Q: What is the target?

A: It is a GH18 domain-containing protein from Lentisphaerota.

Q: Here is the target sequence: MEKDSRFWVWGYVLDQVPGQAFFVPGVTSCSLETGAEYLKCDSVFWMNPLHTQDAITEWQIERLQGFQRVVAGLTHIETNGPGLGGWRLEYYESAMKIARLSLKYKNLQGVIIDDFRAPTGPSRYMIDDELKQIYCDMKAINPALKLYLVYYHSAQHPDSLLSCRDYFDGITLWCWCSTDYFWNALYGDEIRILRENYPDKELIQGQFIHAYGDGDRPQPMEQLVNQCSKISAQLEGKKLDGWCALQTGWFSFQNHREQVEYVKNYWDWYRNTHTVLQEQD

And here is the starting design, a 93-residue minibinder: DSLVYVELFIFKGGRVNVTEMIITESELVELLEEKEELVSPDIKVFASVHNIETKEDISVFMEMLEDGSISIELFDPNTGEVTYLDSPSEVFQ

The predicted pose of the binder on its target:
């Protein structure tokens, strides 16, 4: 069975050092490539290990050669400690490094700026001209590369990216909140507006397997089920281009087994009933 | 006194906790005044506010500056303006 590129996982390539995945304890965390295989994904968001001085390494890229699309995170976290001051702001240099490596590794197809302009994120103050320079210079090295932004539904507004719309190719959409009011009352309108504002951009809805923002616990199953229903409706309606599970580090944990198995079974069902390949209408 | 849907983010270290609620604007001001007391070098507060009747959004961000003072930033997405407040009581003025 061919892997489906609409379905993504987000994670870290792990080498048995504790704490390499975003706030996942211990060395028993599931590595990105293992989690992607488990969910039968062909697309991955590859984030930097938290404890390495060289966040973009060929040994990690080599472990990801089994996937059609690898998109690399540009944010480097120098510490696994408290506070947001552990971020490293080398976006331009990291993008150019990825662009040069993409000439050798053909499945290295893009970059992503985590927490783009989020209130407490490392790119909070990135102005349009800086994004433009990254985008244009990256494309000058390899015009096939795509640039993705992380966008938070509640902390940002659908029109907030209009001034820089020429300098990105896709948006990954995230909500820290698990609750039914957002997903039932606000979500549909926000997705409609985002598609209207950015009709030519790839829109990928993210989903937290671990509810970092709602009790720092496995995503409550009732909320996970509702989220899956809402996301699949937007994907079926062609308002979304993809769906991403965050993050593979939790896939090996007993407490997250129900969440991971639900998403796995939902995605297996969806892929078997909604075939993508259409040459003629 | 309008009803608002609020997502309240408490950032502590690299971690975040989000609480949602539907409350009045007056109750939001009281909540933000309470949470202002938590703001420290390690704790930041962000509120995303959606007015249920008008569908208008604002956000409020509170953090401690290097000099120990508390910054209260009000963002109006309709105008794109950022306003710095002396107190949470000014959010709806």
């Amino acid at each position: 069975m061919e892997k489906d590129s609409r379905f993504w996982v987000w994670g870290y390539v792990l080498d048995q050092v504790p704490g390499q995945a975003f706030f996942v304890p211990g060395v028993t965390s599931c590595s990105l490539e293992t989690g992607a295989e488990y969910l039968k994904c062909d697309s991955v968001f590859w984030m930097n290990p938290l404890h390495t001085q060289d966040a973009i390494t060929e040994w990690q890229i080599e472990r990801l050669q089994g996937f059609q699309r690898v998109v690399a995170g540009l944010t480097h976290i120098e510490t696994n400690g408290p506070g947001l001051g552990g971020w490293r702001l080398e976006y331009y240099e990291s993008a150019m490094k990825i662009a040069r490596l993409s000439l050798k590794y053909k499945n290295l197809q893009g970059v992503i700026i985590d927490d783009f302009r989020a209130p407490t994120g490392p790119s909070r103050y990135m102005i349009d001209d800086e994004l433009k320079q990254i985008y244009c210079d990256m494309k000058a090295i390899n015009p096939a590369l795509k640039l993705y932004l992380v966008y938070y539904h509640s902390a940002q507004h659908p029109d907030s990216l209009l001034s820089c719309r020429d300098y990105f190719d896709g948006i990954t959409l995230w909500c820290w909140c698990s609750t039914d009011y957002f997903w039932n009352a606000l979500y549909g309108d926000e997705i409609r507006i985002l598609r209207e504002n950015y009709p030519d951009k790839e829109l990928i809805q993210g989903q937290f397997i671990h509810a970092y923002g709602d009790g720092d616990r496995p995503q409550p199953m009732e909320q996970l089920v509702n989220q899956c229903s809402k996301i699949s409706a937007q994907l079926e309606g062609k308002k979304l281009d993809g769906w991403c599970a965050l993050q593979t580090g939790w896939f090996s944990f007993q407490n997250h087994r129900e969440q991971v198995e639900y998403v796995k079974n939902y995605w297996d069902w969806y892929r078997n009933t909604h075939t993508v390949l259409q040459e003629q209408d | 006194d309008s009803l608002v849907y609020v997502e309240l983010f408490i950032f502590k270290g690299g971690r975040v906790n989000v609480t949602e609620m539907i409350i009045t604007e007056s109750e939001l001001v009281e909540l933000l005044e309470e949470k202002e007391e938590l703001v420290s070098p390690d704790i930041k507060v962000f509120a995303s506010v959606h007015n249920i009747e008008t569908k208008e959004d604002i956000s409020v961000f509170m953090e401690m500056l290097e000099d120990g003072s508390i910054s209260i930033e009000l963002f109006d997405p309709n105008t794109g303006e950022v306003t710095y407040l002396d107190s949470p009581s000014e959010v709806f003025q």

Where do they meet?

A: The binder lays its strands across a site made mostly of target loops, including Pro119, Thr120, Arg124, Ser154 and Trp176, with Tyr181 and Leu186 in a helix. Nothing here is measured in a lab: every structure and outcome is a computed prediction. Each trial mutates the best design so far, the incumbent, and is judged against it.

Q: What does Arg15Pro do in the first trial?

A: The variant is predicted to bind worse. Arg15, on the binder's second strand, lies against target Phe23 and forms a salt bridge with Asp216. The variant cannot be placed reliably, but proline has neither a charge nor a backbone NH, so it probably gives up the bridge and may distort the strand.

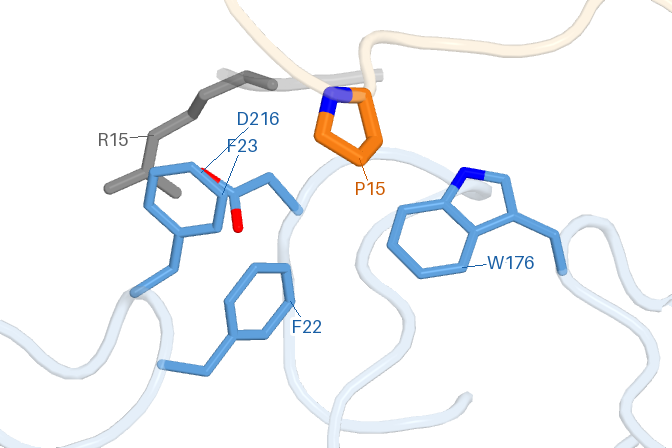
Arg15Pro, with the old side chain gray, the new one orange, and target Phe22, Phe23, Trp176 and Asp216 blue. The close-ups each come from a single predicted structure, whose polar contacts are dashed; the text counts only contacts that most of the models share.

Q: What about Phe61Leu?

A: Predicted binding is about the same, so the incumbent stays. Phe61, on the fourth strand, rests on target Thr120 and Arg124, whereas leucine only grazes Pro119 and Arg124. This suggests that the ring's fuller contact adds little.

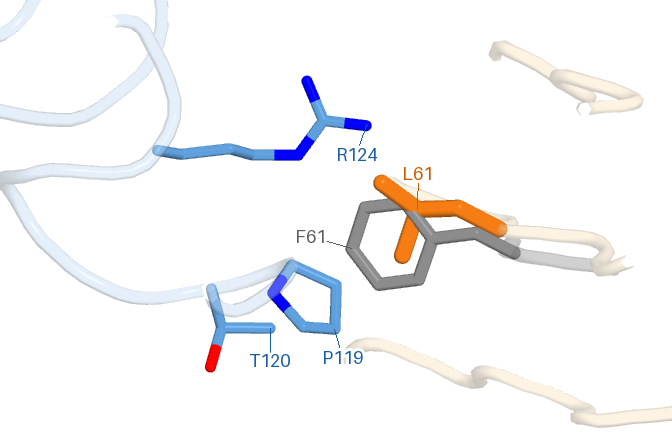
Phe61Leu beside target Pro119, Thr120 and Arg124.

Q: And Phe9Leu/Phe61Met?

A: That pair is less likely to bind, by the model. It removes the ring at 61 along with that of Phe9, which reaches from the first strand to target Ser154 and Trp176. No dependable pose shows what the replacements touch, and neither mutation can be blamed alone.

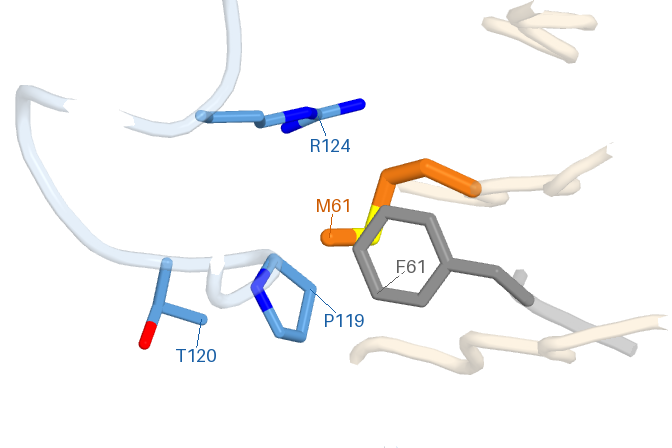
Phe61Met with target Pro119, Thr120 and Arg124.

Q: How does Glu20Asp fare?

A: It is predicted to bind better and becomes the incumbent. Either acid at this second-strand position sits against target Cys177 and Thr179 and hydrogen-bonds to Thr179, so the contacts do not explain the gain. Aspartate is one methylene shorter and might hold that bond with less loss of flexibility.

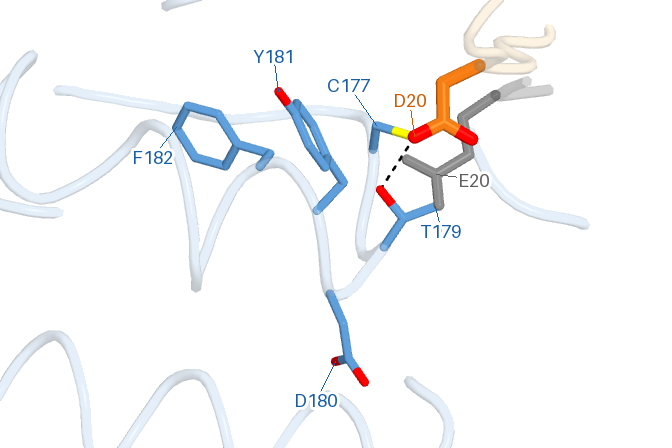
Glu20Asp near target Cys177, Thr179 and Tyr181.

Q: What happens with Phe11Gln?

A: The model makes it far less likely to bind. Phe11, on the first strand, covers target Thr120, and the variant's placement is too uncertain to read. A flexible polar amide is probably a poor substitute for a broad ring that can bury threonine's methyl group.

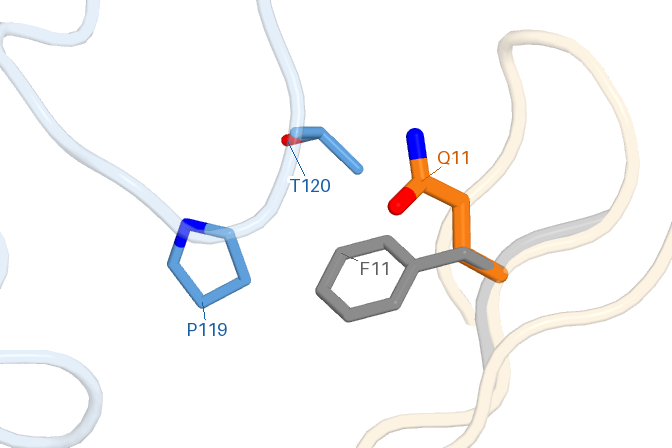
Phe11Gln, with the variant laid onto the earlier design's pose, beside target Pro119 and Thr120.

Q: And Ser59Arg?

A: This one is predicted to bind better, and it joins Asp20 in the incumbent. Ser59, on the fourth strand, has no consistent contact with the target. Arginine reaches across, leans on target Ser154 and hydrogen-bonds to the backbone of His153, Ser154 and Gln156. Its guanidinium group is well suited to backbone carbonyls, which plausibly explains the gain.

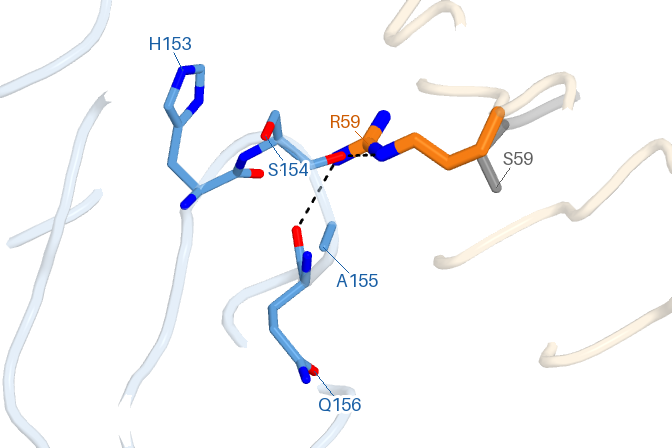
Ser59Arg with target His153, Ser154, Ala155 and Gln156.

Q: What does Asn78Arg do?

A: The design becomes far more likely to bind, by the model, and the mutation is carried forward. In the incumbent, the loop residue Asn78 touches target His157 and hydrogen-bonds to it. Arginine keeps both interactions and extends to target Asp159, forming a salt bridge. The benefit probably comes from reaching that charge without letting go of the histidine.

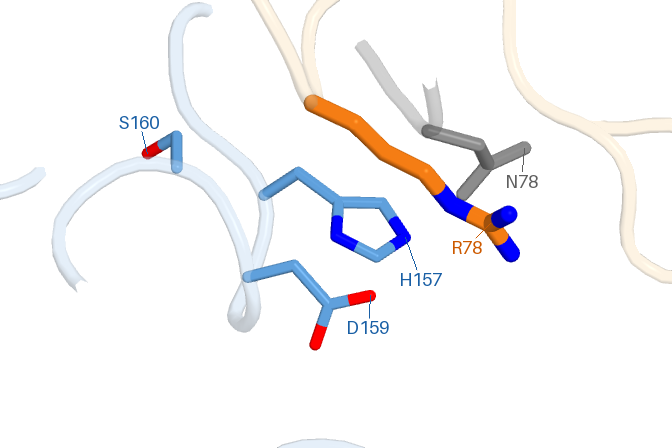
Asn78Arg beside target His157, Asp159 and Ser160.

Q: How about Glu73Met/Arg78Lys?

A: Together they are predicted to bind worse. On the fifth strand, methionine trades Glu73's salt bridge with target Arg124 for a nonpolar contact with Pro119. Lys78 still touches target His157 and pairs with Asp159, but lacks the hydrogen bond to His157. Either loss could matter, and this trial cannot separate them.

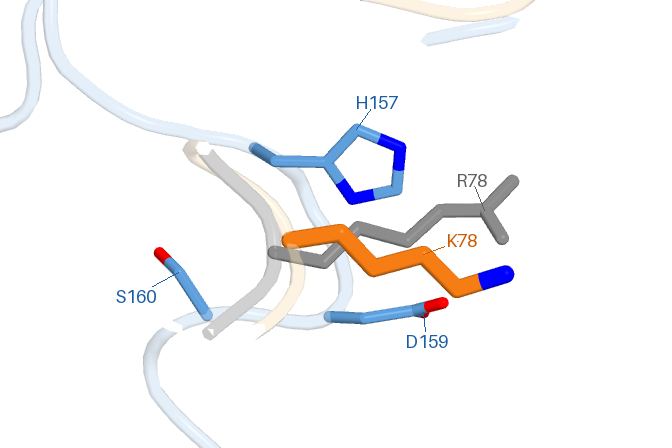
Arg78Lys with target His157, Asp159 and Ser160.

Q: What comes of Tyr5Leu?

A: It is predicted to bind far worse. Tyr5, on the first strand, spans Tyr181 and Leu186 of the target helix, while leucine reaches only Tyr181. Binder Ile52 picks up a contact with that tyrosine, but Glu7 loses its packing and hydrogen bond with target His153, and Asp20 its hydrogen bond to target Thr179. The large ring may therefore help seat this whole side of the interface.

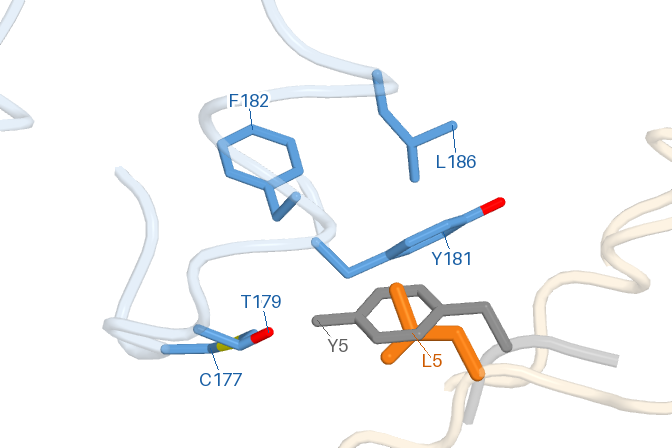
Tyr5Leu among target Thr179, Tyr181, Phe182 and Leu186.

Q: And Asn17Phe/Phe61Tyr?

A: The model sees no real change, and the incumbent stands. On the second strand, Asn17 only skims target Gly213 and Gly215, and phenylalanine merely brushes Gly213. Tyr61 meets target Pro119, Thr120 and Arg124, just as Phe61 now does. Elsewhere, binder Val18 gains contact with target Asp214, and binder Asp57 leaves target His157. Neither the added ring nor the hydroxyl seems to find a useful partner.

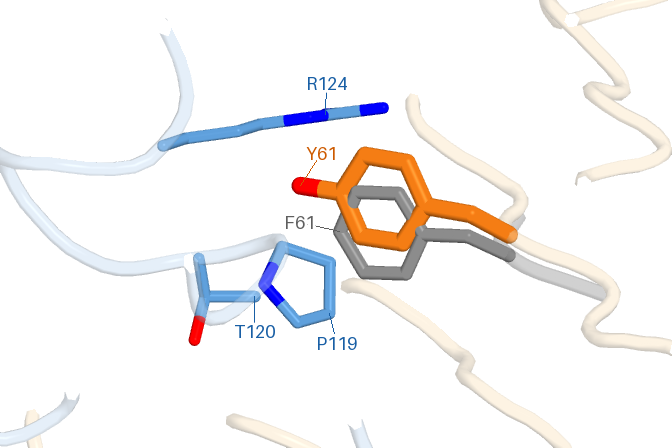
Phe61Tyr near target Pro119, Thr120 and Arg124.

Q: What is the effect of Glu7Leu?

A: By the model, the variant is less likely to bind. In the incumbent, Glu7 on the first strand lies against target His153 and hydrogen-bonds to it. Leucine settles on target Ser154 and Cys177 instead, while binder Tyr5 gains a hydrogen bond to target Thr179 and binder Phe46 meets target Ala155. These additions apparently fail to make up for the lost polar link.

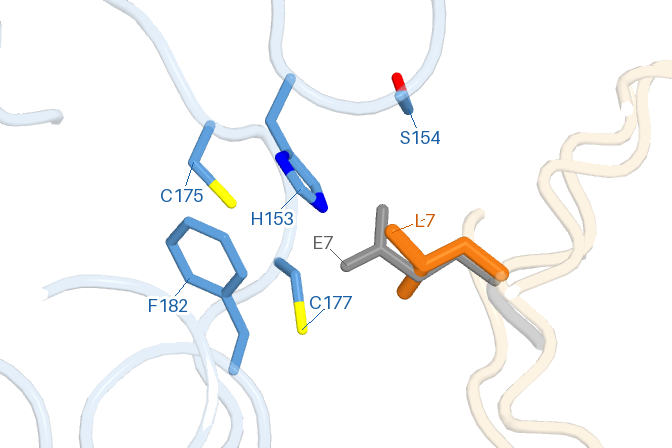
Glu7Leu with target His153, Ser154 and Cys177.

Q: What about Arg59Lys?

A: Lysine is predicted to bind worse, so Arg59 stays. It still lies on target Ser154 and bonds to its backbone, but the bonds to His153 and Gln156 disappear, as does binder Glu7's packing against His153. Since the charge is unchanged, the likely difference is arginine's wider spread of hydrogen-bond donors.

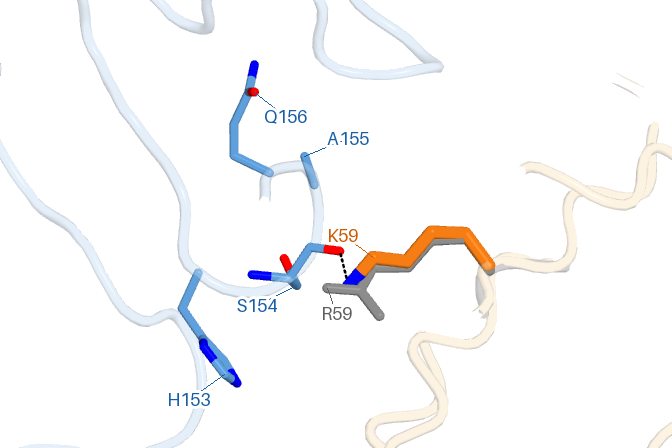
Arg59Lys beside target His153, Ser154, Ala155 and Gln156.

Q: How does Val16Thr/Ile22Tyr turn out?

A: This second-strand pair makes binding less likely, by the model. Position 16 still touches target Trp176, position 22 still touches target Tyr181, and binder Glu73 gains a hydrogen bond to target Tyr125, so the contacts offer no clear cause. A hydroxyl against the tryptophan or extra bulk at 22 could be responsible.

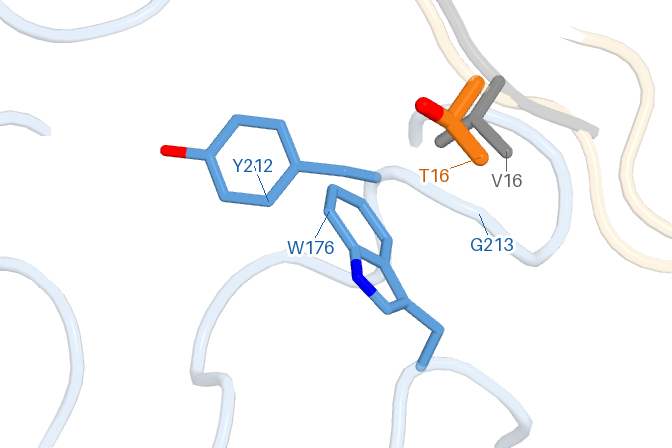
Val16Thr near target Trp176, Tyr212 and Gly213.

Q: And Phe9Glu/Phe75Ile?

A: The pair is predicted to bind better and enters the incumbent. Glu9 gives up the ring's packing against target Ser154 and Trp176 and hydrogen-bonds to Ser154 instead. Position 75, on the fifth strand, stays marginal, its faint contact moving from target Ala155 to Pro119 and Arg124. Binder Phe46 gains contact with target Ala155, while binder Glu63 loses its salt bridge with target Arg124. The new hydrogen bond may help, but neither mutation is tested alone.

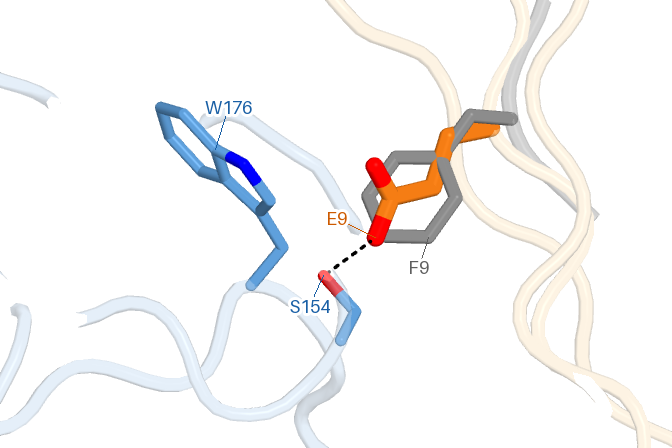
Phe9Glu with target Ser154 and Trp176.

Q: Which design is best overall?

A: The one carrying Phe9Glu/Glu20Asp/Ser59Arg/Phe75Ile/Asn78Arg. It is predicted to bind far better than the start, and its interface is modelled with confidence.

Its sequence is: DSLVYVELEIFKGGRVNVTDMIITESELVELLEEKEELVSPDIKVFASVHNIETKEDIRVFMEMLEDGSISIELIDPRTGEVTYLDSPSEVFQ

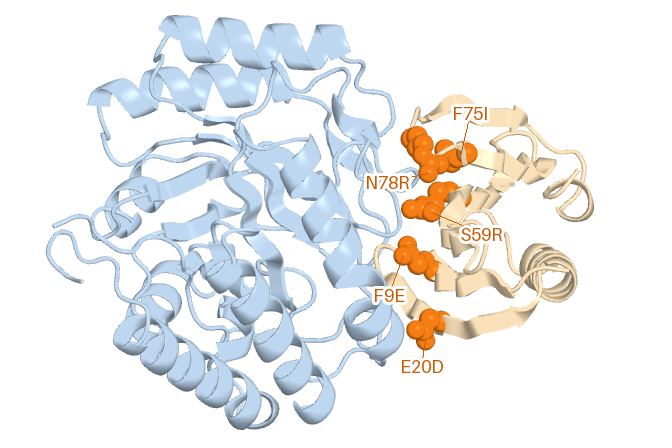
The whole final complex, with the target pale blue, the binder pale orange and the side chains that differ from the start as orange spheres.

Q: So what does this target want from a binder?

A: The predictions favor aromatic rings at binder positions 5 and 11: tyrosine against target Tyr181 and Leu186, and phenylalanine over Thr120. They favor arginine at 59, to grip the target backbone around Ser154, and at 78, to reach target His157 and Asp159. Arg15 is worth keeping opposite target Asp216. Acids that can accept hydrogen bonds suit position 7, facing target His153, and position 20, facing target Thr179, where aspartate outranks glutamate.

Support for Glu9 and Ile75, and for keeping Val16, Ile22 and Glu73, comes only from paired mutations. Position 61 is more forgiving, tolerating leucine and, alongside Asn17Phe, tyrosine. The predictions argue most strongly against leucine at 5 and glutamine at 11, and also against proline at 15, leucine at 7 and lysine in place of arginine at 59.